Q: The target is the molybdopterin synthase catalytic subunit from Opitutae: MFLLTEQPIQPPLLKQSLLHHDCGGFASFEGWVRDWNEGRRVQSLLYESFEELALKEGEKVIEEARKRFPIRDVKAVHRTGHLELGEITIWIGVASRHREEAFMACRYAIDAIKARLPIWKKEFYLNGETAWVGCSHCSKLKQKNEATCTQ

The starting binder is a nanobody: QVQLVESGGGVVQAGGSLRLSCAASGSSVIPLAVAWYRQAPGNVRRLVAAITFPAGITNYEDSVRGRFTISRDNAENTVSLQMNSLKPEDTAIYYCNVRYPSDSRPGQQESWGQGTQVTVSS

In silico complex, binder last:
């Protein structure tokens, strides 16, 4: 299951919904709004999406995880709208019989979601400037990654 | 106001090809995504293919995957849909849809073209 929400993500409820008595493994990931990104001080974020596409592609990622790994259940939720520092941007949870497949499926899902879903963030910086940020988005502040602005 | 113009529709025999184009005018703002939708008679409008900016990530409806290719020409400010191995089920009006960042075009984050007819005869 993949969902988008403008409401604060509630990990305890999501984790509880993934409890299966035949599972001994559970892995989760949550992304947080940080006060730093690529050389700039961040105050807050705005997430926008192409909702129809994001939901379709998100469900494909979920189905791929189920097919590639012997897992019992997987859920992912991405927050949209305005977020403050420390708020949860994305939550992923995986339940499986054993720990290894839970870790592998959780990693697969987060990497695929970040690479493939049409979800964009607008960063609001301390100096009052703003910028839209994407997967191969140009950034004059990128110094450590080999990804560079190609125009 | 952004104006979208679709072109390239027409009548083709099953197994044939068509190339649709969508051109935007009236804006210098780079869109977040461009999508093609289609609507067959008596049906709802459905997503066919989309491409995102700047990353160029593509997405396709399962029924067209491997047959249709969405691509962009930055020099021409156009997005094209190459449609190969056409089937009678592909008969529809095809619409271009463009999405912009919410802060760049207040009240106009989404724009639609007028549509172009594609008819695939058996």

Where do they meet?

A: Every structure and effect here is a prediction, with no binding measurements behind it. Numbering is sequential along each chain, not by an antibody scheme. The site combines the target's exposed Phe50, Trp120 and Trp132 with a helix carrying Glu52, Leu53 and Glu57. The binder's Ala33, Ala35 and Arg99 lie against Phe50, its Leu32 against Trp120, and its Pro101 against Trp132. Binder Tyr37 hydrogen-bonds to target Glu52.

Q: What does changing the binder's proline 54 to arginine do, in CDR2?

A: Predicted affinity falls. Proline grazes target Ser136, while arginine only brushes Trp132 and Cys149. The binder shifts, bringing its Ala50 onto target Phe50 but costing its Asp103 the packing on Trp132. The long side chain seems to find no useful partner.

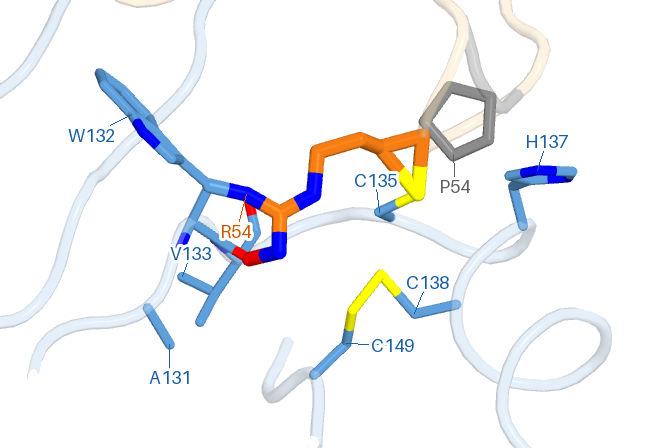
Proline 54 to arginine near target Trp132, Cys135 and Cys149, with the old side chain gray, the new one orange and target residues blue. Dashes in these pictures mark polar contacts in a single prediction; some don't hold up in repeat predictions, and the text doesn't count them.

Q: And alanine 50 to leucine, also in CDR2?

A: This lowers predicted affinity. Alanine rests on target Leu53, and leucine reaches Phe50 as well. The pose moves, so the added bulk may be nudging the binder out of place.

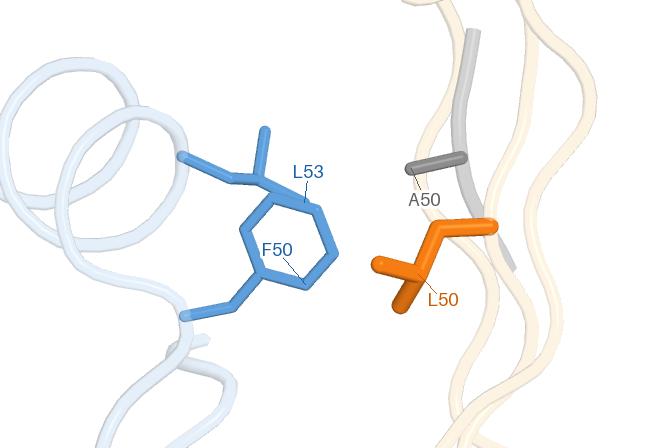
Alanine 50 to leucine beside target Phe50 and Leu53.

Q: What about leucine 32 to tyrosine in CDR1, with aspartate 103 to glutamate in CDR3?

A: Predicted affinity drops. Tyrosine keeps target Trp120 and adds Trp132, but glutamate loses aspartate's salt bridge to Lys122 and its hydrogen bond and packing with Trp132. In the shifted pose, binder Ser102 also releases target Glu48. Either change could be responsible.

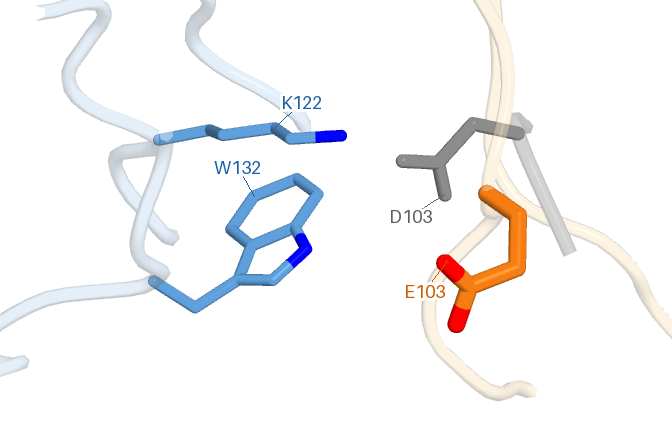
Aspartate 103 to glutamate, with target Lys122 and Trp132.

Q: Leucine 32 to glutamate?

A: Predicted affinity falls steeply, and no reliable pose emerges. Leucine covers target Trp120, and a carboxylate is probably a poor substitute against that aromatic face.

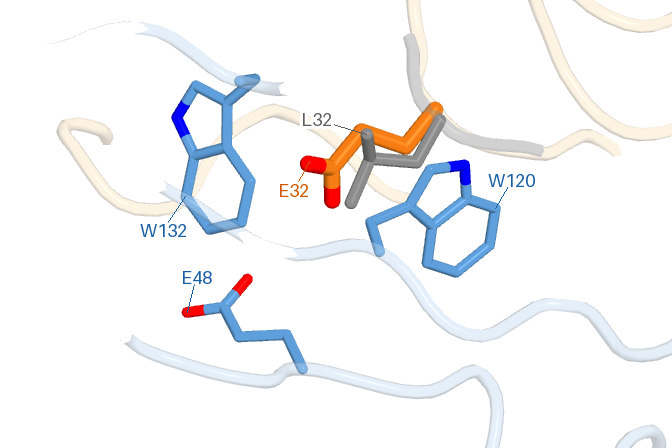
Leucine 32 to glutamate, overlaid on the earlier pose near target Glu48, Trp120 and Trp132.

Q: Asparagine 59 to aspartate, in CDR2?

A: There is a large fall in predicted affinity, with no dependable placement. Asparagine touches target Leu53 and hydrogen-bonds to Glu57. Aspartate has a similar shape but lacks the amide donor, and would likely repel that glutamate.

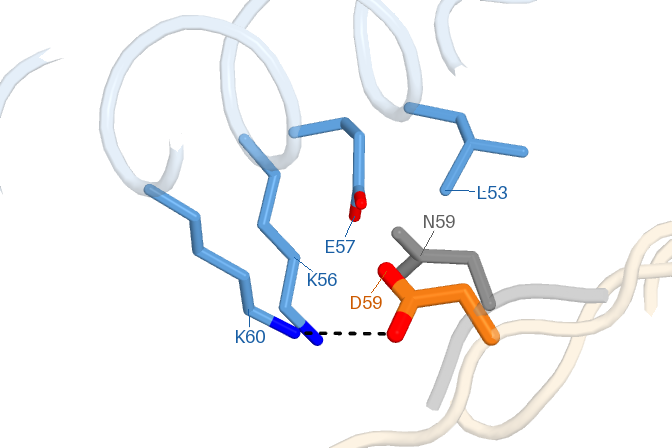
Asparagine 59 to aspartate near target Leu53, Lys56, Glu57 and Lys60.

Q: Glutamine 108 to valine, in CDR3?

A: Predicted affinity rises, and this mutant becomes the current lead. Glutamine has no stable contact, whereas valine packs against target Glu48, Trp120 and Trp132 and bonds to Glu48 through its backbone. As the binder resettles, its Ile30 reaches His137 and its Ala33 reaches Trp120. Binder Ser102 loses its bonds to Glu48, and Asp103 its salt bridge, so covering the tryptophans appears to be worth more.

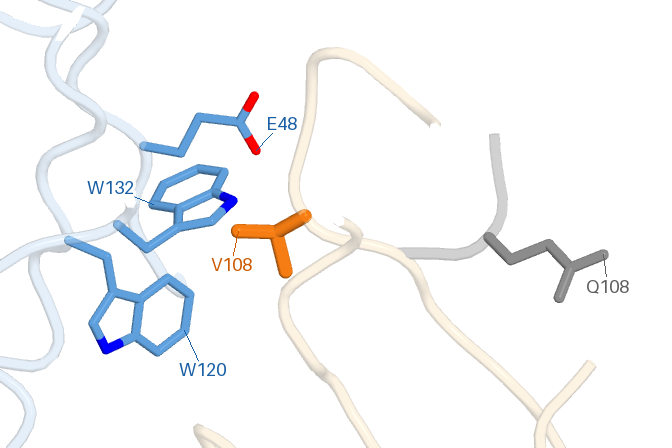
Glutamine 108 to valine by target Glu48, Trp120 and Trp132, with the old binder overlaid on the new pose.

Q: Leucine 32 to valine, with proline 106 to tyrosine in CDR3?

A: Predicted affinity falls far below the current lead's, and the pose becomes uncertain. Valine may be too short for target Trp120, or tyrosine may disturb the loop where proline skims Lys122.

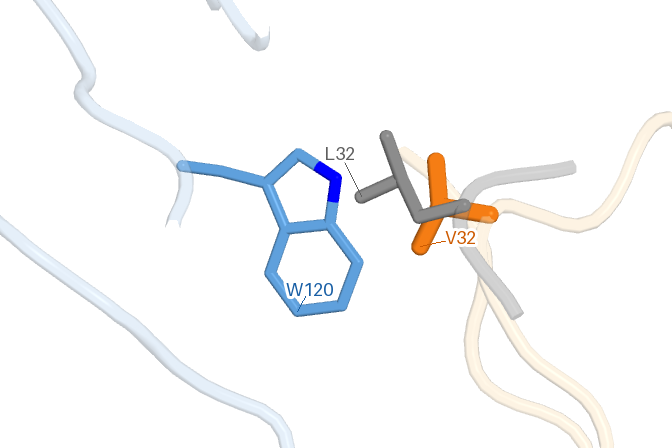
Leucine 32 to valine beside target Trp120.

Q: Threonine 58 in CDR2 and serine 102 in CDR3, both to glutamate?

A: The pair sharply reduces predicted affinity, leaving no trustworthy pose. Threonine only brushes target Lys60, and serine Lys122 and Trp132, so lost contacts explain little. Added negative charge near target Glu48 or Glu57 is one possibility.

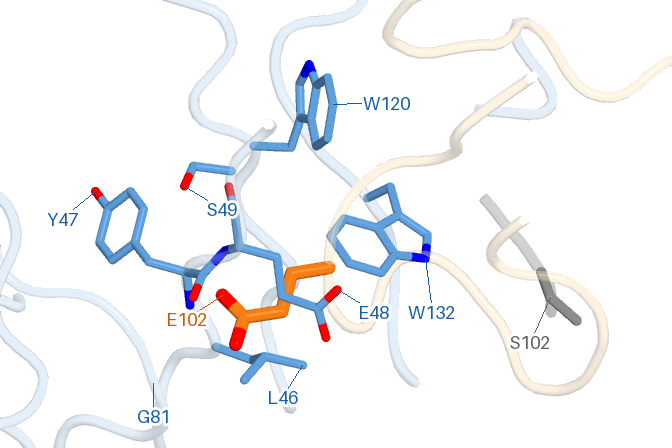
Serine 102 to glutamate, overlaid on the earlier pose near target Glu48, Trp120 and Trp132.

Q: Proline 54 to glutamate?

A: Predicted affinity plunges, and the binder cannot be placed with confidence. In the current lead, proline sits against target Ser136. Losing that contact or the ring's stiffness might matter, but the cause is unclear.

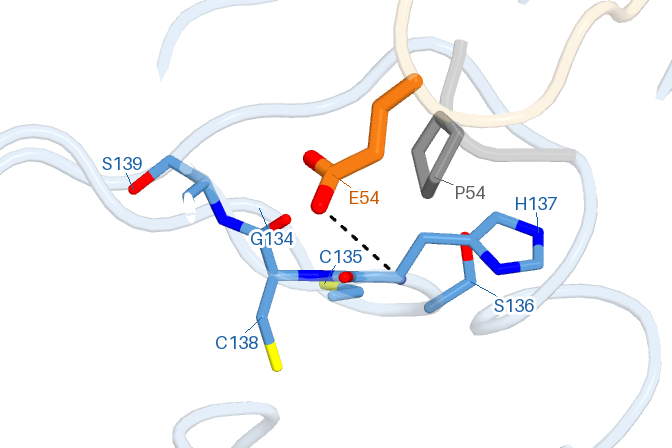
Proline 54 to glutamate beside the target's Gly134 to Ser139 stretch.

Q: Arginine 105 to tryptophan with valine 108 to lysine, both in CDR3?

A: Predicted affinity goes down. Neither new residue holds the target, so arginine's backbone bond to Lys122 and all of valine's contacts vanish. Binder Ala33 also leaves Trp120. The earlier polar contacts of binder Ser102 and Asp103 return, apparently without compensating.

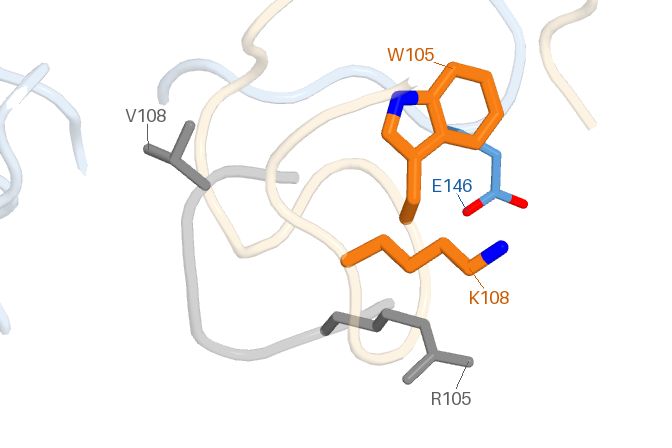
Valine 108 to lysine and arginine 105 to tryptophan, with target Glu146 and the old binder overlaid on the new pose.

Q: Leucine 32 to isoleucine, with isoleucine 57 to leucine in CDR2?

A: Predicted affinity drops heavily, and no convincing pose remains. The original residues lean on target Trp120 and Arg116, respectively. Both changes keep the size and alter the branching, which suggests that shape matters at one position or both.

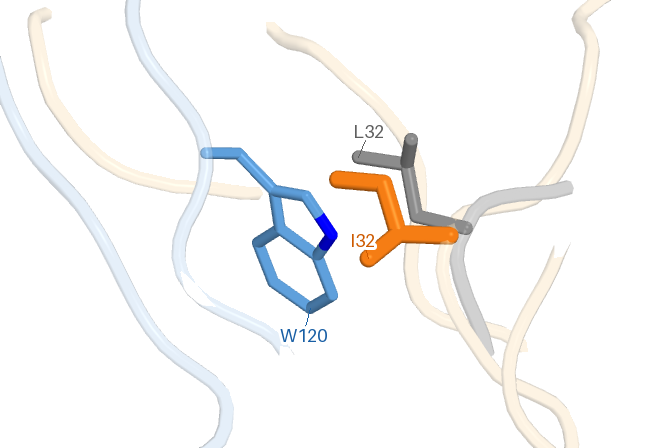
Leucine 32 to isoleucine, overlaid on the earlier pose beside target Trp120.

Q: Alanine 55 to lysine in CDR2, with arginine 99 to tyrosine in CDR3?

A: Predicted affinity climbs, and both changes enter the current lead. Lysine, like alanine, just grazes target Ala115. Tyrosine, like arginine, lies against Phe50 and Trp120, and a ring may suit those aromatic neighbours better. The contacts don't settle it: as the pose shifts, binder Ile30 and Ala50 actually lose their packing on target His137 and Leu53.

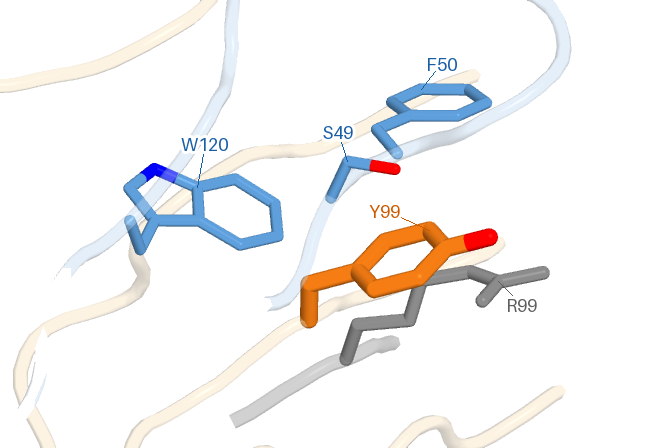
Arginine 99 to tyrosine by target Ser49, Phe50 and Trp120.

Q: Serine 28 to glycine in CDR1, with serine 104 to threonine in CDR3?

A: The mutant has lower predicted affinity. Ser28's faint touch on target Gln143 disappears, and position 104 has no steady partner either way. The pose moves, but these contacts hardly explain the fall.

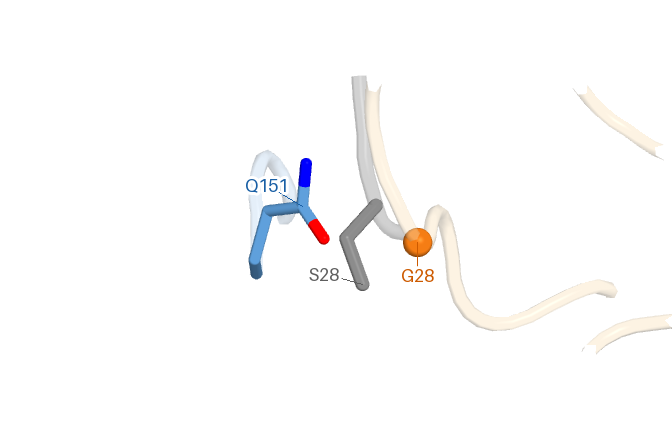
Serine 28 to glycine, with target Gln151 and the old binder overlaid on the new pose.

Q: Tyrosine 99 to phenylalanine, with serine 102 to leucine?

A: Predicted affinity holds about level, so the current lead stays. Despite a shift in pose, phenylalanine keeps target Phe50 and Trp120, suggesting that the hydroxyl is dispensable. Leucine loses serine's light touch on Lys122 and Trp132.

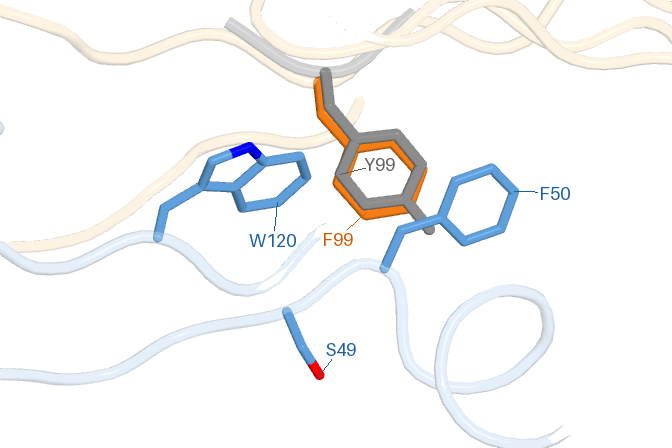
Tyrosine 99 to phenylalanine by target Ser49, Phe50 and Trp120.

Q: Alanine 50 to proline, with tyrosine 99 to histidine?

A: A rise in predicted affinity makes this the current lead. Proline packs on target Leu53, which alanine by now only skims, and may fill the space without leucine's reach. Histidine keeps a ring against Phe50 and Trp120. Binder Lys55 gains a hydrogen bond to the backbone of target Lys114, while Pro101 loosens from Trp132. Neither change can be credited alone.

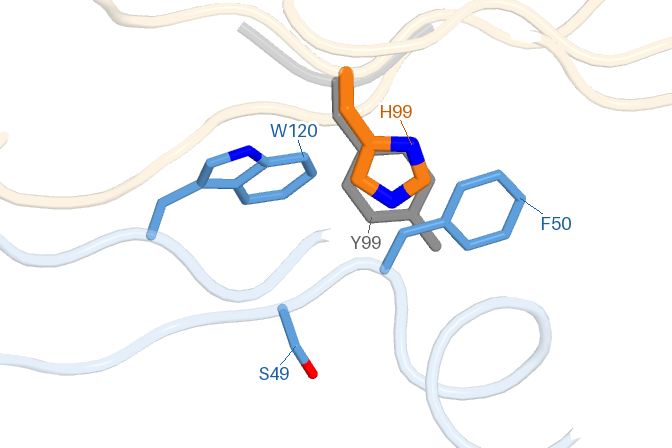
Tyrosine 99 to histidine by target Ser49, Phe50 and Trp120.

Q: Asparagine 59 to glycine, with asparagine 97 to serine in CDR3?

A: Predicted affinity falls a long way, with no reliable pose. Glycine removes the side chain that touches target Leu53 and Lys56 and bonds to Glu57. Binder Asn97 only brushes Phe50, so position 59 is the likelier cause, in keeping with the aspartate mutant.

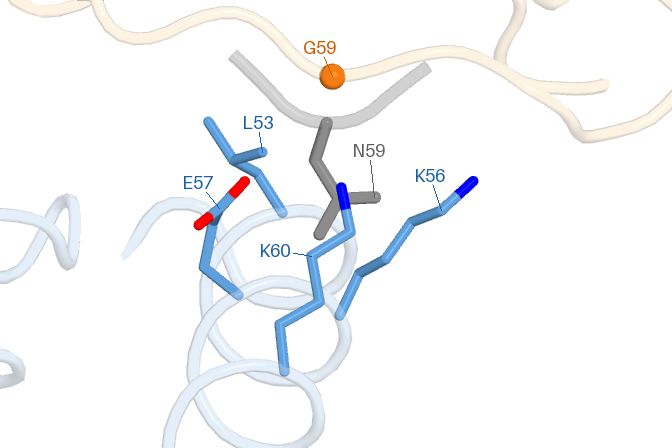
Asparagine 59 to glycine near target Leu53, Lys56, Glu57 and Lys60.

Q: Proline 54 to glutamate, with proline 101 to valine in CDR3?

A: Predicted affinity rises, and the current lead takes both changes. The prolines only graze target Ser136 and Trp132. Glutamate now packs on Cys135 and Ser136 and hydrogen-bonds to the serine's side chain and backbone, while valine covers Trp132 and Leu141. The pose shifts, and binder Lys55 loses a bond to the backbone of target Ala115. Glutamate alone fared very poorly in an earlier lead, so its fit seems to depend on valine or the intervening changes.

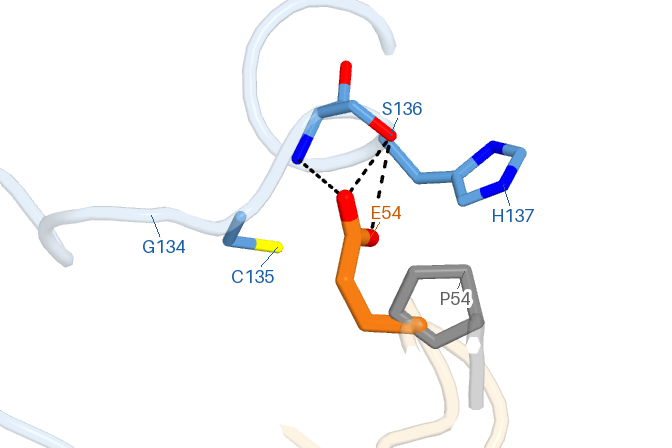
Proline 54 to glutamate beside target Gly134, Cys135, Ser136 and His137.

Q: Alanine 35 to proline in CDR1, with valine 101 to alanine?

A: The result is a steep fall in predicted affinity. Alanine 101 keeps target Trp132 but misses Leu141. Proline still touches Phe50, where binder Leu47 gains packing and Tyr37 loses it. Proline could strain its strand, so the lost Leu141 contact may be only part of the cause.

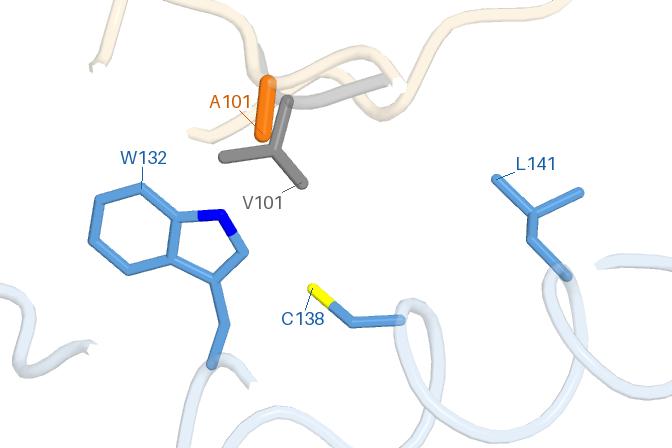
Valine 101 to alanine near target Trp132, Cys138 and Leu141.

Q: Which design is best overall?

A: The lead carrying Pro50, Glu54, Lys55, His99, Val101 and Val108, whose modelled interface is confident and whose predicted affinity is far above the start's: QVQLVESGGGVVQAGGSLRLSCAASGSSVIPLAVAWYRQAPGNVRRLVAPITFEKGITNYEDSVRGRFTISRDNAENTVSLQMNSLKPEDTAIYYCNVHYVSDSRPGVQESWGQGTQVTVSS

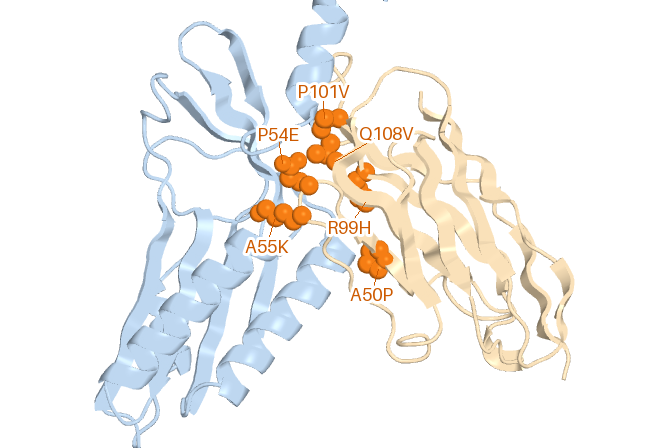
The final complex, with the target pale blue, the binder pale orange and side chains that differ from the start as orange spheres.

Q: What does this target want from a binder?

A: The predictions favor close-fitting cover for its aromatic residues: binder Leu32 on Trp120, small residues at 33 and 35 on Phe50, a ring at 99 against both, and valines at 101 and 108 on Trp132. Valine 108 is the only change shown to help by itself.

Around that core, they favor a compact residue at binder position 50 on target Leu53, and keeping Ile57 against Arg116. Polar groups do best with defined partners: binder Asn59 with target Glu57, Tyr37 with Glu52, Lys55 with the Lys114 backbone and, in the final setting, Glu54 with Ser136.

They argue against acids at binder positions 32 and 59, leucine at 50 and arginine at 54. Less certainly, since these came in pairs, they discourage reshaping Leu32, removing the side chain at 59, shrinking Val101 or putting a charge at 108.